Side-chain changes in a nanobody against a Weissella copper-binding protein

The target is a copper-binding protein from Weissella, or possibly one domain of it: MANFKVTMQLDDLSCPSCMIKIQKALTGQPGLSKLNVLFNASKIKLVLDDTANNIENIQNILNHLGYPVQKVTVKE

The starting nanobody is: QVQLQESGGGSVQPGGSLTLSCAASGYILRIEFMGWFRQAPGKENEGVAAIIISNGRITYADSVKGRFTISRDNAKDTVYLRMNSLKPEDTAIYYCASEIRESEDDDYKWYWGQGTQVTVSS

The two are predicted to dock like this:
């Protein structure tokens, strides 16, 4: 079981509901923990269990919501 | 340890005004976001107004622009929401939320208040 620290850089978050929309979309996803939406930095930080989810799926969810991911950083 | 406390909710007739306040307390290194959210019966939570502390930018939901004003007490960790020209559709529980860093060893986290009821009815 591998847990990776993931940071996703988004375009600037400008709407007051952006944090809630992102939080709601990702909270139910398997294999994600310590989800934190950093509004000021326009980043999402989370811990990924890559046996239960993957970066591509998370990016697809965010793209569908209108929050395209510009950069992904992964650390063990 | 960090707590947000809302106050100022109540009942008012259409066209009336209310001012909500939210005070943050506890061990606070830095606040980056303070704002107001609301949830009406049968509806999803929505953002109403916010201040981004690093650059002073203020944002509003389209439904409240021109009627609501968010402001901050520069000397305290307190934000206010002045609500004018209230409509029945503004009826909701209003929550304060903030992105706060408690220490250099922690990242920012989201904190939520208990909520305060605002009711606008004839």
């Amino acid at each position: 079981m591998a847990n990776f620290k993931v940071t996703m850089q988004l375009d600037d978050l400008s709407c007051p509901s952006c944090m809630i929309k992102i939080q709601k979309a990702l909270t139910g996803q398997p294999g994600l923990s310590k989800l934190n939406v950093l509004f000021n930095a326009s980043k999402i930080k989370l811990v990924l269990d890559d046996t239960a989810n993957n970066i591509e799926n998370i990016q697809n969810i965010l793209n569908h919501l209108g929050y395209p991911v510009q950069k992904v950083t992964v650390k063990e | 340890q960090v707590q947000l406390q809302e106050s100022g909710g109540g009942s008012v007739q259409p066209g009336g005004s209310l001012t909500l306040s939210c005070a943050a307390s506890g061990y606070i290194l830095r606040i980056e976001f303070m704002g107001w959210f609301r949830q009406a019966p049968g509806k999803e939570n929505e953002g109403v107004a916010a201040i981004i502390i690093s650059n002073g930018r203020i944002t509003y939901a389209d439904s409240v622009k021109g009627r609501f004003t968010i402001s901050r007490d520069n000397a305290k960790d307190t934000v206010y929401l002045r609500m004018n020209s209230l409509k029945p559709e503004d009826t909701a529980i209003y929550y304060c939320a903030s992105e706060i860093r408690e220490s250099e060893d922690d990242d920012y986290k989201w904190y939520w208040g208990q909520g305060t009821q605002v009711t606008v009815s004839s």

The site combines a helical stretch of the target (S17, M19, I20, K24) with the loop before it (D12 to P16), a strand (N36 to L38) leading into helical F39 and N40, and nearby strand residues S42 and K45. Numbering runs sequentially along each chain, with no antibody scheme applied. All structures and outcomes here come from computational prediction and have not been tested experimentally.

At the start, the nanobody's framework meets the helical stretch: F37, N45 and W112 lie against target I20, and E44 pairs with target K24. CDR2 reaches the loop, CDR3 follows the strand, and all three CDRs gather around target F39. Each round makes a substitution in the working design, meaning the best one so far, and is judged against it. Substituted positions always belong to the binder.

Round 1 tries D106E in CDR3, where the aspartate has no consistent contact with the target. Predicted binding stays about the same. The variant cannot be placed on the target with confidence, so its contacts are uncertain. Keeping the charge while slightly lengthening a side chain outside the interface plausibly changes little. D106 stays.

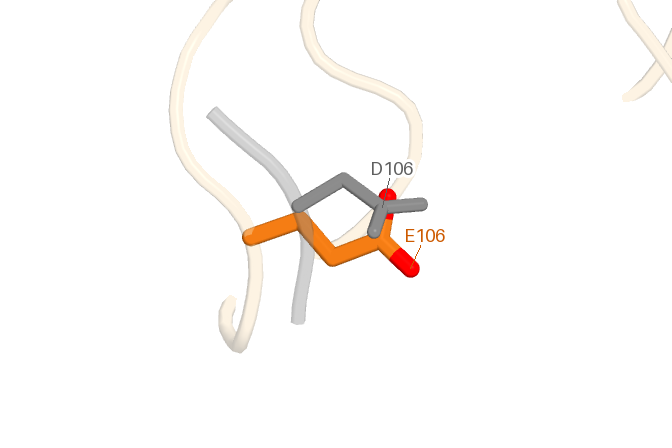
D106E, with no target residue near enough to draw; close-ups show the old side chain in gray, the new one in orange and target residues in blue. These views use one predicted model apiece and draw its polar contacts as dashes; a bond that most other predictions lack is treated as absent in the text.

Round 2 moves next door with D107R. This aspartate rests against target K45 and forms a salt bridge with it. The substitution is predicted to weaken binding. No reliable bound arrangement emerges, but the likely problem is that arginine removes the lysine's negative partner and puts another positive charge beside it. The working design keeps D107.

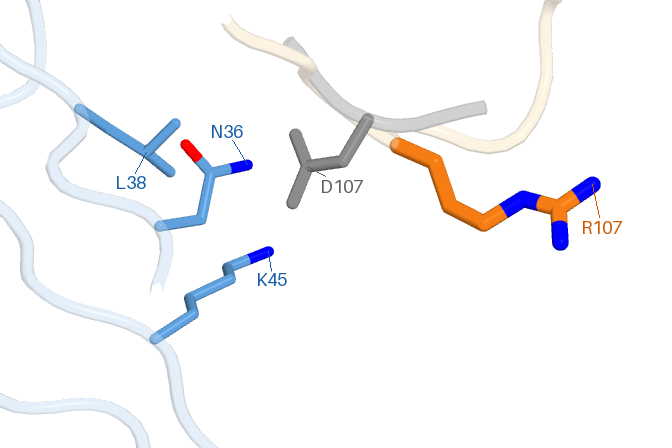
D107R with target N36, L38 and K45.

In round 3, F33R replaces a CDR1 phenylalanine that lies against target F39. This variant is expected to be a weaker binder. Its position on the target is uncertain, so I can only infer that a long, charged side chain is hard to fit beside an exposed aromatic ring, where it may lose hydration without finding a partner. The arginine is dropped.

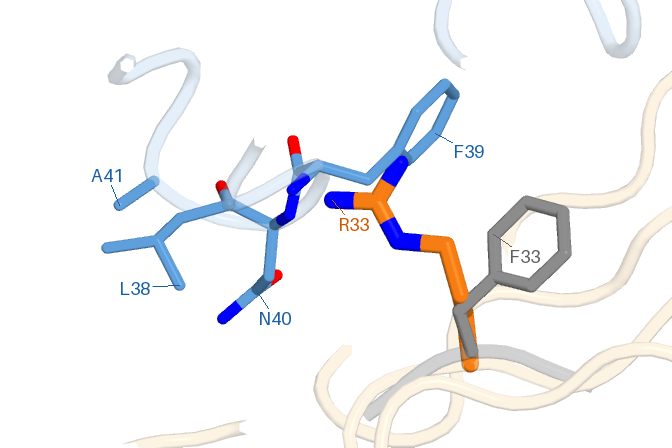
F33R, overlaid on the earlier design's pose, with target L38, F39, N40 and A41.

Round 4 tests I52L in CDR2, another position touching target F39. There is no appreciable change in predicted binding. Leucine keeps that contact and also reaches target N40. The two side chains have the same size and similar hydrophobicity, so they probably cover the patch about equally well despite their different branching. I52 is retained.

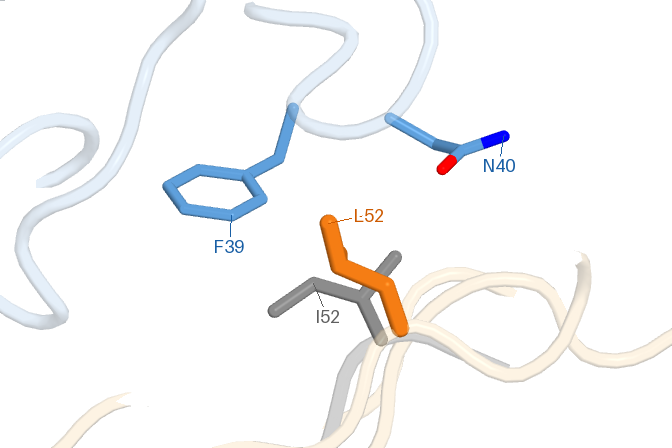
I52L with target F39 and N40.

Round 5 is Y108L in CDR3, where the tyrosine hydrogen bonds through its backbone to target N36. The change is computed to be unfavorable, and the model finds no convincing placement for the variant. Leucine has the same backbone groups, so the original contact does not explain the result. Perhaps the aromatic ring helps hold CDR3 in the shape that presents that backbone. Y108 remains.

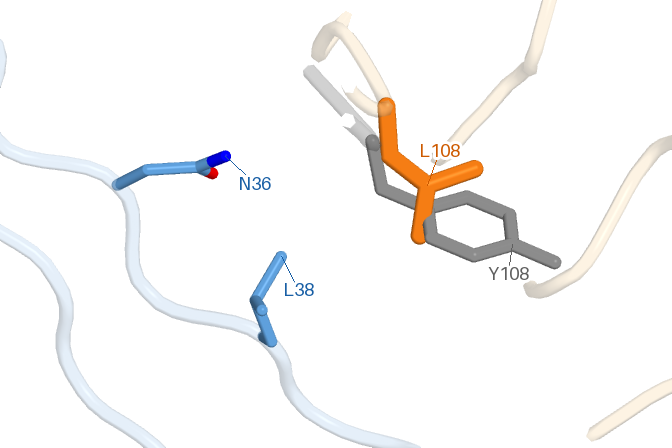
Y108L with target N36 and L38.

Round 6 makes K109H, at a CDR3 lysine with no persistent target contact. The histidine variant is expected to bind about as well as the working design. Its new side chain only grazes target N36, which is probably too little contact to matter. The substitution is not carried forward.

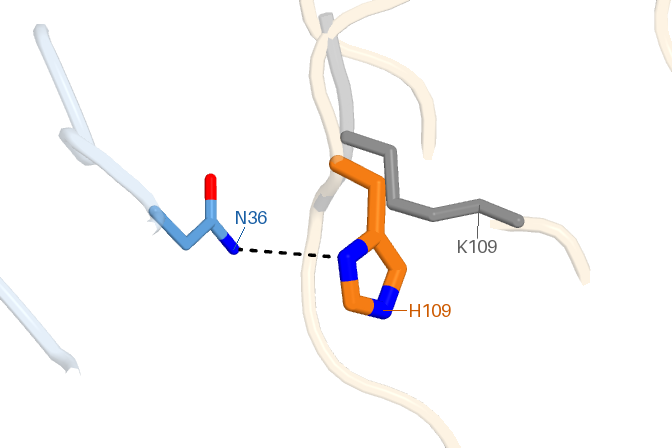
K109H with target N36.

Round 7 returns to the aspartate paired with target K45, this time with D107A. Binding is predicted to weaken, and the bound geometry is unresolved. Alanine brings neither bulk nor a repelling charge, so this is a cleaner test than arginine. Together the two variants suggest that the carboxylate itself is useful here, and D107 stays.

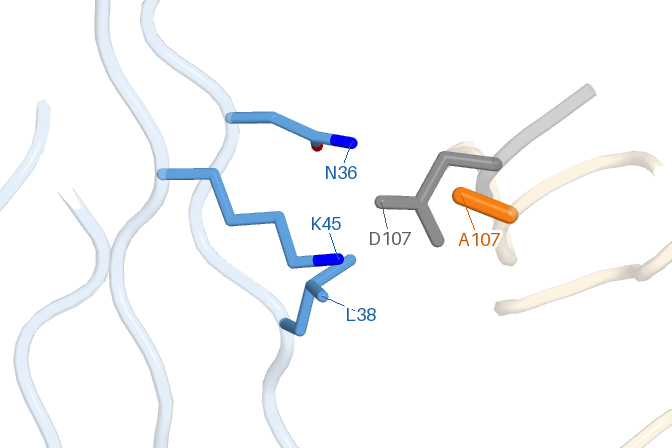
D107A with target N36, L38 and K45.

Round 8 tries E99W. This CDR3 glutamate lies against target L38 and F39 and hydrogen bonds to the backbone of target F39 and N40. The result is an expected weaker binder, with no trustworthy model of the complex. Tryptophan might seem a natural match for leucine and phenylalanine, but it cannot accept hydrogen bonds from backbone NH groups as a carboxylate can. That loss is the likely cost, possibly with crowding as well. E99 is kept.

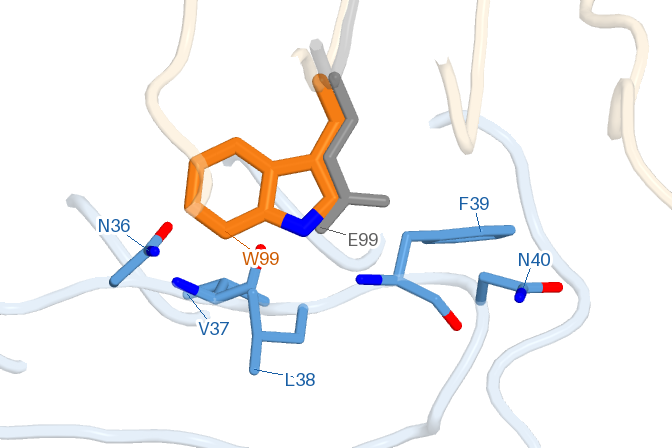
E99W, overlaid on the earlier design's pose, with target N36, V37, L38, F39 and N40.

Round 9 puts a small polar residue in place of the same backbone-binding glutamate, with E99T. This is computed to be unfavorable, again without a dependable pose. Threonine can hydrogen bond, but it is neutral and probably too short to reach the target backbone. With both a large and a small replacement faring worse, glutamate's combination of reach and acceptor atoms looks important, and it stays.

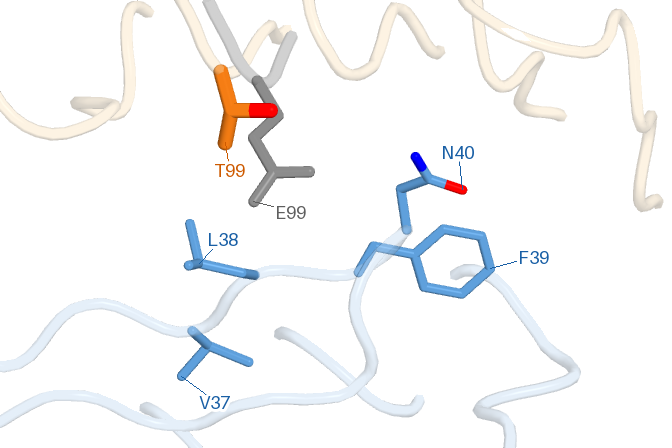
E99T with target V37, L38, F39 and N40.

Round 10 is T59G in CDR2, where threonine sits against target P16. The substitution is predicted to weaken binding, and where the variant would sit is unclear. Glycine leaves no side chain to cover the proline ring and makes the backbone more flexible, and either effect could be responsible. T59 is retained.

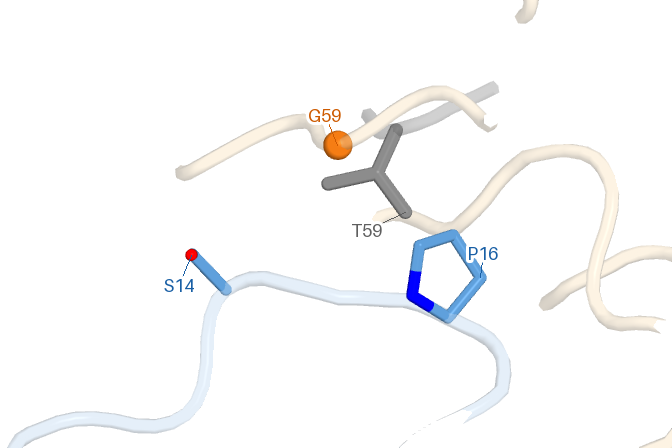
T59G with target S14 and P16.

Round 11 tests E32Y in CDR1. The glutamate both touches target N40 and hydrogen bonds to it. Predicted binding is essentially unchanged. Tyrosine keeps the contact without the hydrogen bond, while binder Y108 gains a contact with target L38. Either the hydrogen bond is worth little or the new packing makes up for it. The working design is still the starting sequence.

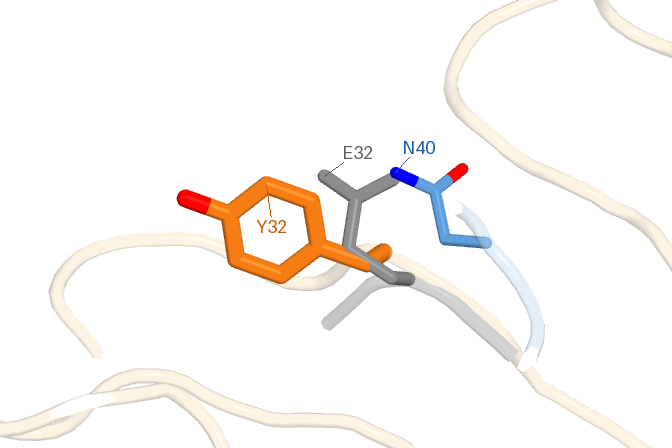
E32Y with target N40.

Round 12 makes N55K, at a CDR2 asparagine that has no regular contact with the target. The substitution is predicted to strengthen binding. Lysine forms a salt bridge with target D12, and its length and positive charge probably let it use an acidic partner that asparagine could not. No steady contact has to be given up in exchange. N55K joins the working design.

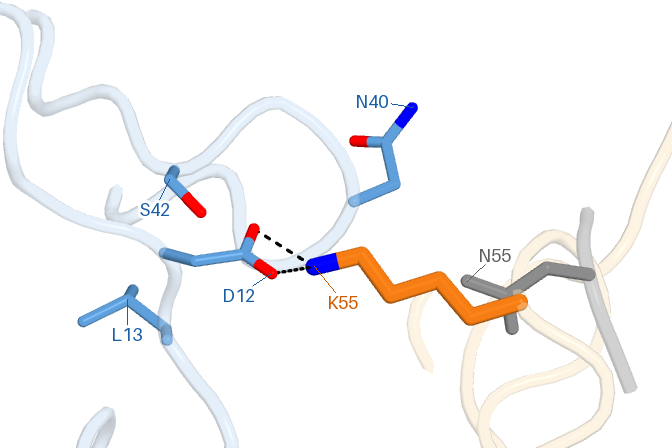
N55K with target D12, L13, N40 and S42.

Round 13 tries F33S, replacing the ring that lies against target F39. This variant is expected to be a stronger binder. Serine only brushes F39, but binder I52 now reaches target N40, and binder K55 gains a hydrogen bond to that residue's backbone. A small side chain may let CDR2 settle closer, which the long arginine of round 3 would not allow, although arginine was tested without K55. F33S is carried forward.

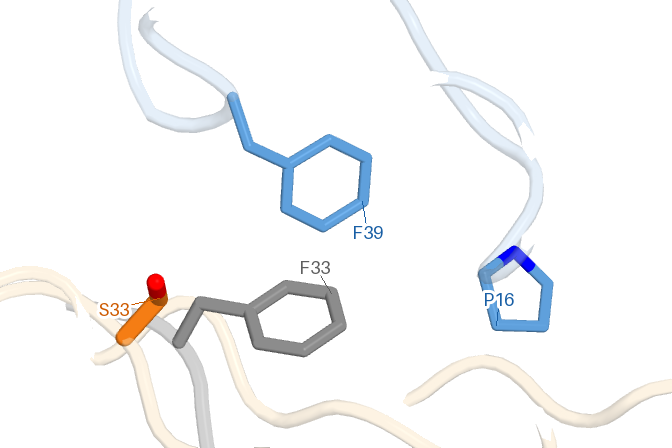
F33S with target P16 and F39.

Round 14 is T59M. In the current working design, the threonine touches target P16 and also hydrogen bonds to the backbone of target S14. The computed effect on binding is about neutral. Methionine spreads across target S14, C15, P16 and F39, but the hydrogen bond disappears. So do the salt bridge from binder K55 to target D12 and the packing of binder E44 against target K24. Broader coverage seems to be offset by those losses, so T59 stays.

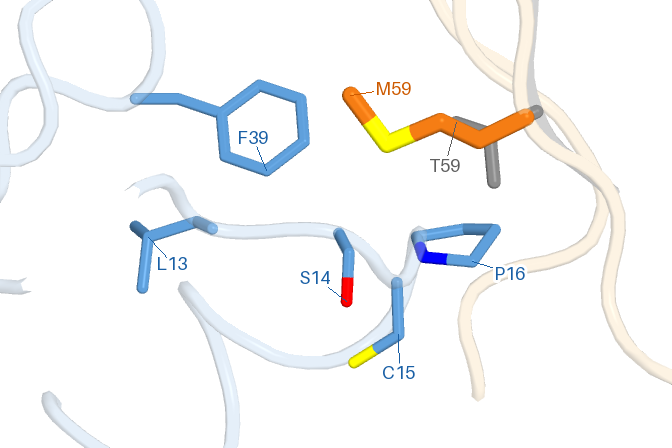
T59M with target L13, S14, C15, P16 and F39.

Round 15 tests E32L, where the glutamate now rests against target N40 without a hydrogen bond. Leucine is predicted to weaken binding. It still touches N40, and binder S54 even gains a hydrogen bond to that residue, so the contacts do not explain the outcome. Leucine's branched shape may fit awkwardly, but bulk alone is a doubtful explanation, since tyrosine was tolerated in an earlier background. The leucine is discarded.

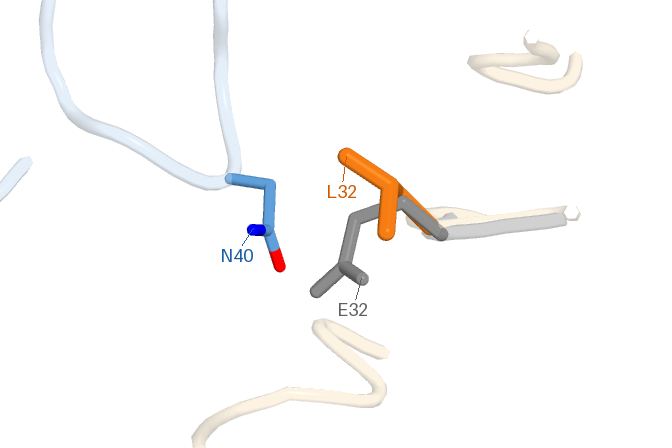
E32L with target N40.

Round 16 makes E32A, changing the same glutamate beside target N40. The substitution is computed to be favorable. Alanine keeps the N40 contact, while binder E44 loses its packing against target K24, so again the contacts offer no clear reason. Possibly a methyl group fills the space without the cost of burying a charge or accommodating a larger side chain. E32A enters the working design.

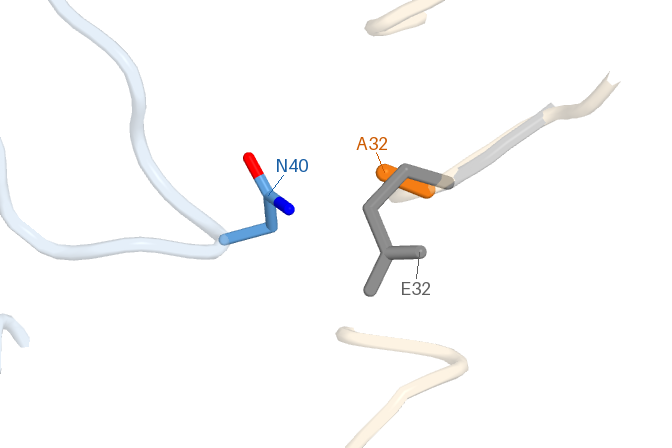
E32A with target N40.

The best design overall carries E32A, F33S and N55K. It is expected to be a far stronger binder than the starting nanobody, though its modelled interface is only moderately certain.

Its sequence is: QVQLQESGGGSVQPGGSLTLSCAASGYILRIASMGWFRQAPGKENEGVAAIIISKGRITYADSVKGRFTISRDNAKDTVYLRMNSLKPEDTAIYYCASEIRESEDDDYKWYWGQGTQVTVSS

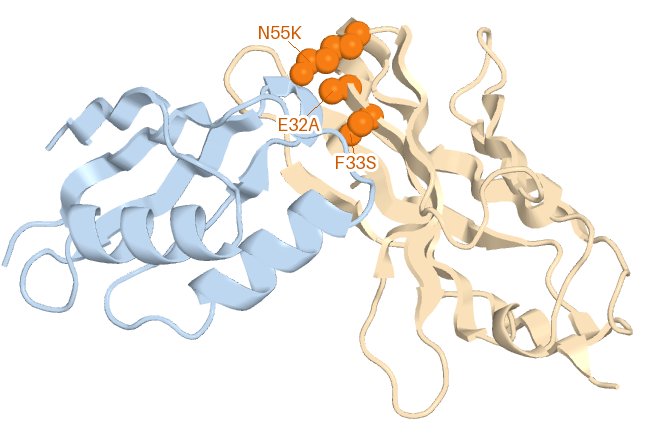
The whole final complex, with the target in pale blue, the binder in pale orange and the side chains that differ from the start as orange spheres.

For this target, the predictions favor a hydrophobic center with well-placed charges around it. Binder F37, W110 and W112 cover target M19 and I20, with W110 and I52 meeting target F39. Binder N45 also touches I20, and the backbone of binder G47 bonds to target S17. Of these binder positions only 52 was varied, with leucine doing about as well as isoleucine, so the case for the others rests on the modelled structure.

The predictions also favor glutamate at binder position 99 for the backbone of target F39 and N40, aspartate at 107 for target K45, and tyrosine over leucine at 108. Lysine at 55 pairs with target D12, as does binder R57 in the final model, while binder E44 keeps its salt bridge to target K24. Position 59 appears to need a side chain against target P16, and threonine is enough. In CDR1, small residues are preferred, namely alanine at 32 and serine at 33. The changes to avoid, on these predictions, are removing the acids at 99 or 107, glycine at 59, arginine at 33, and leucine at 32 or 108.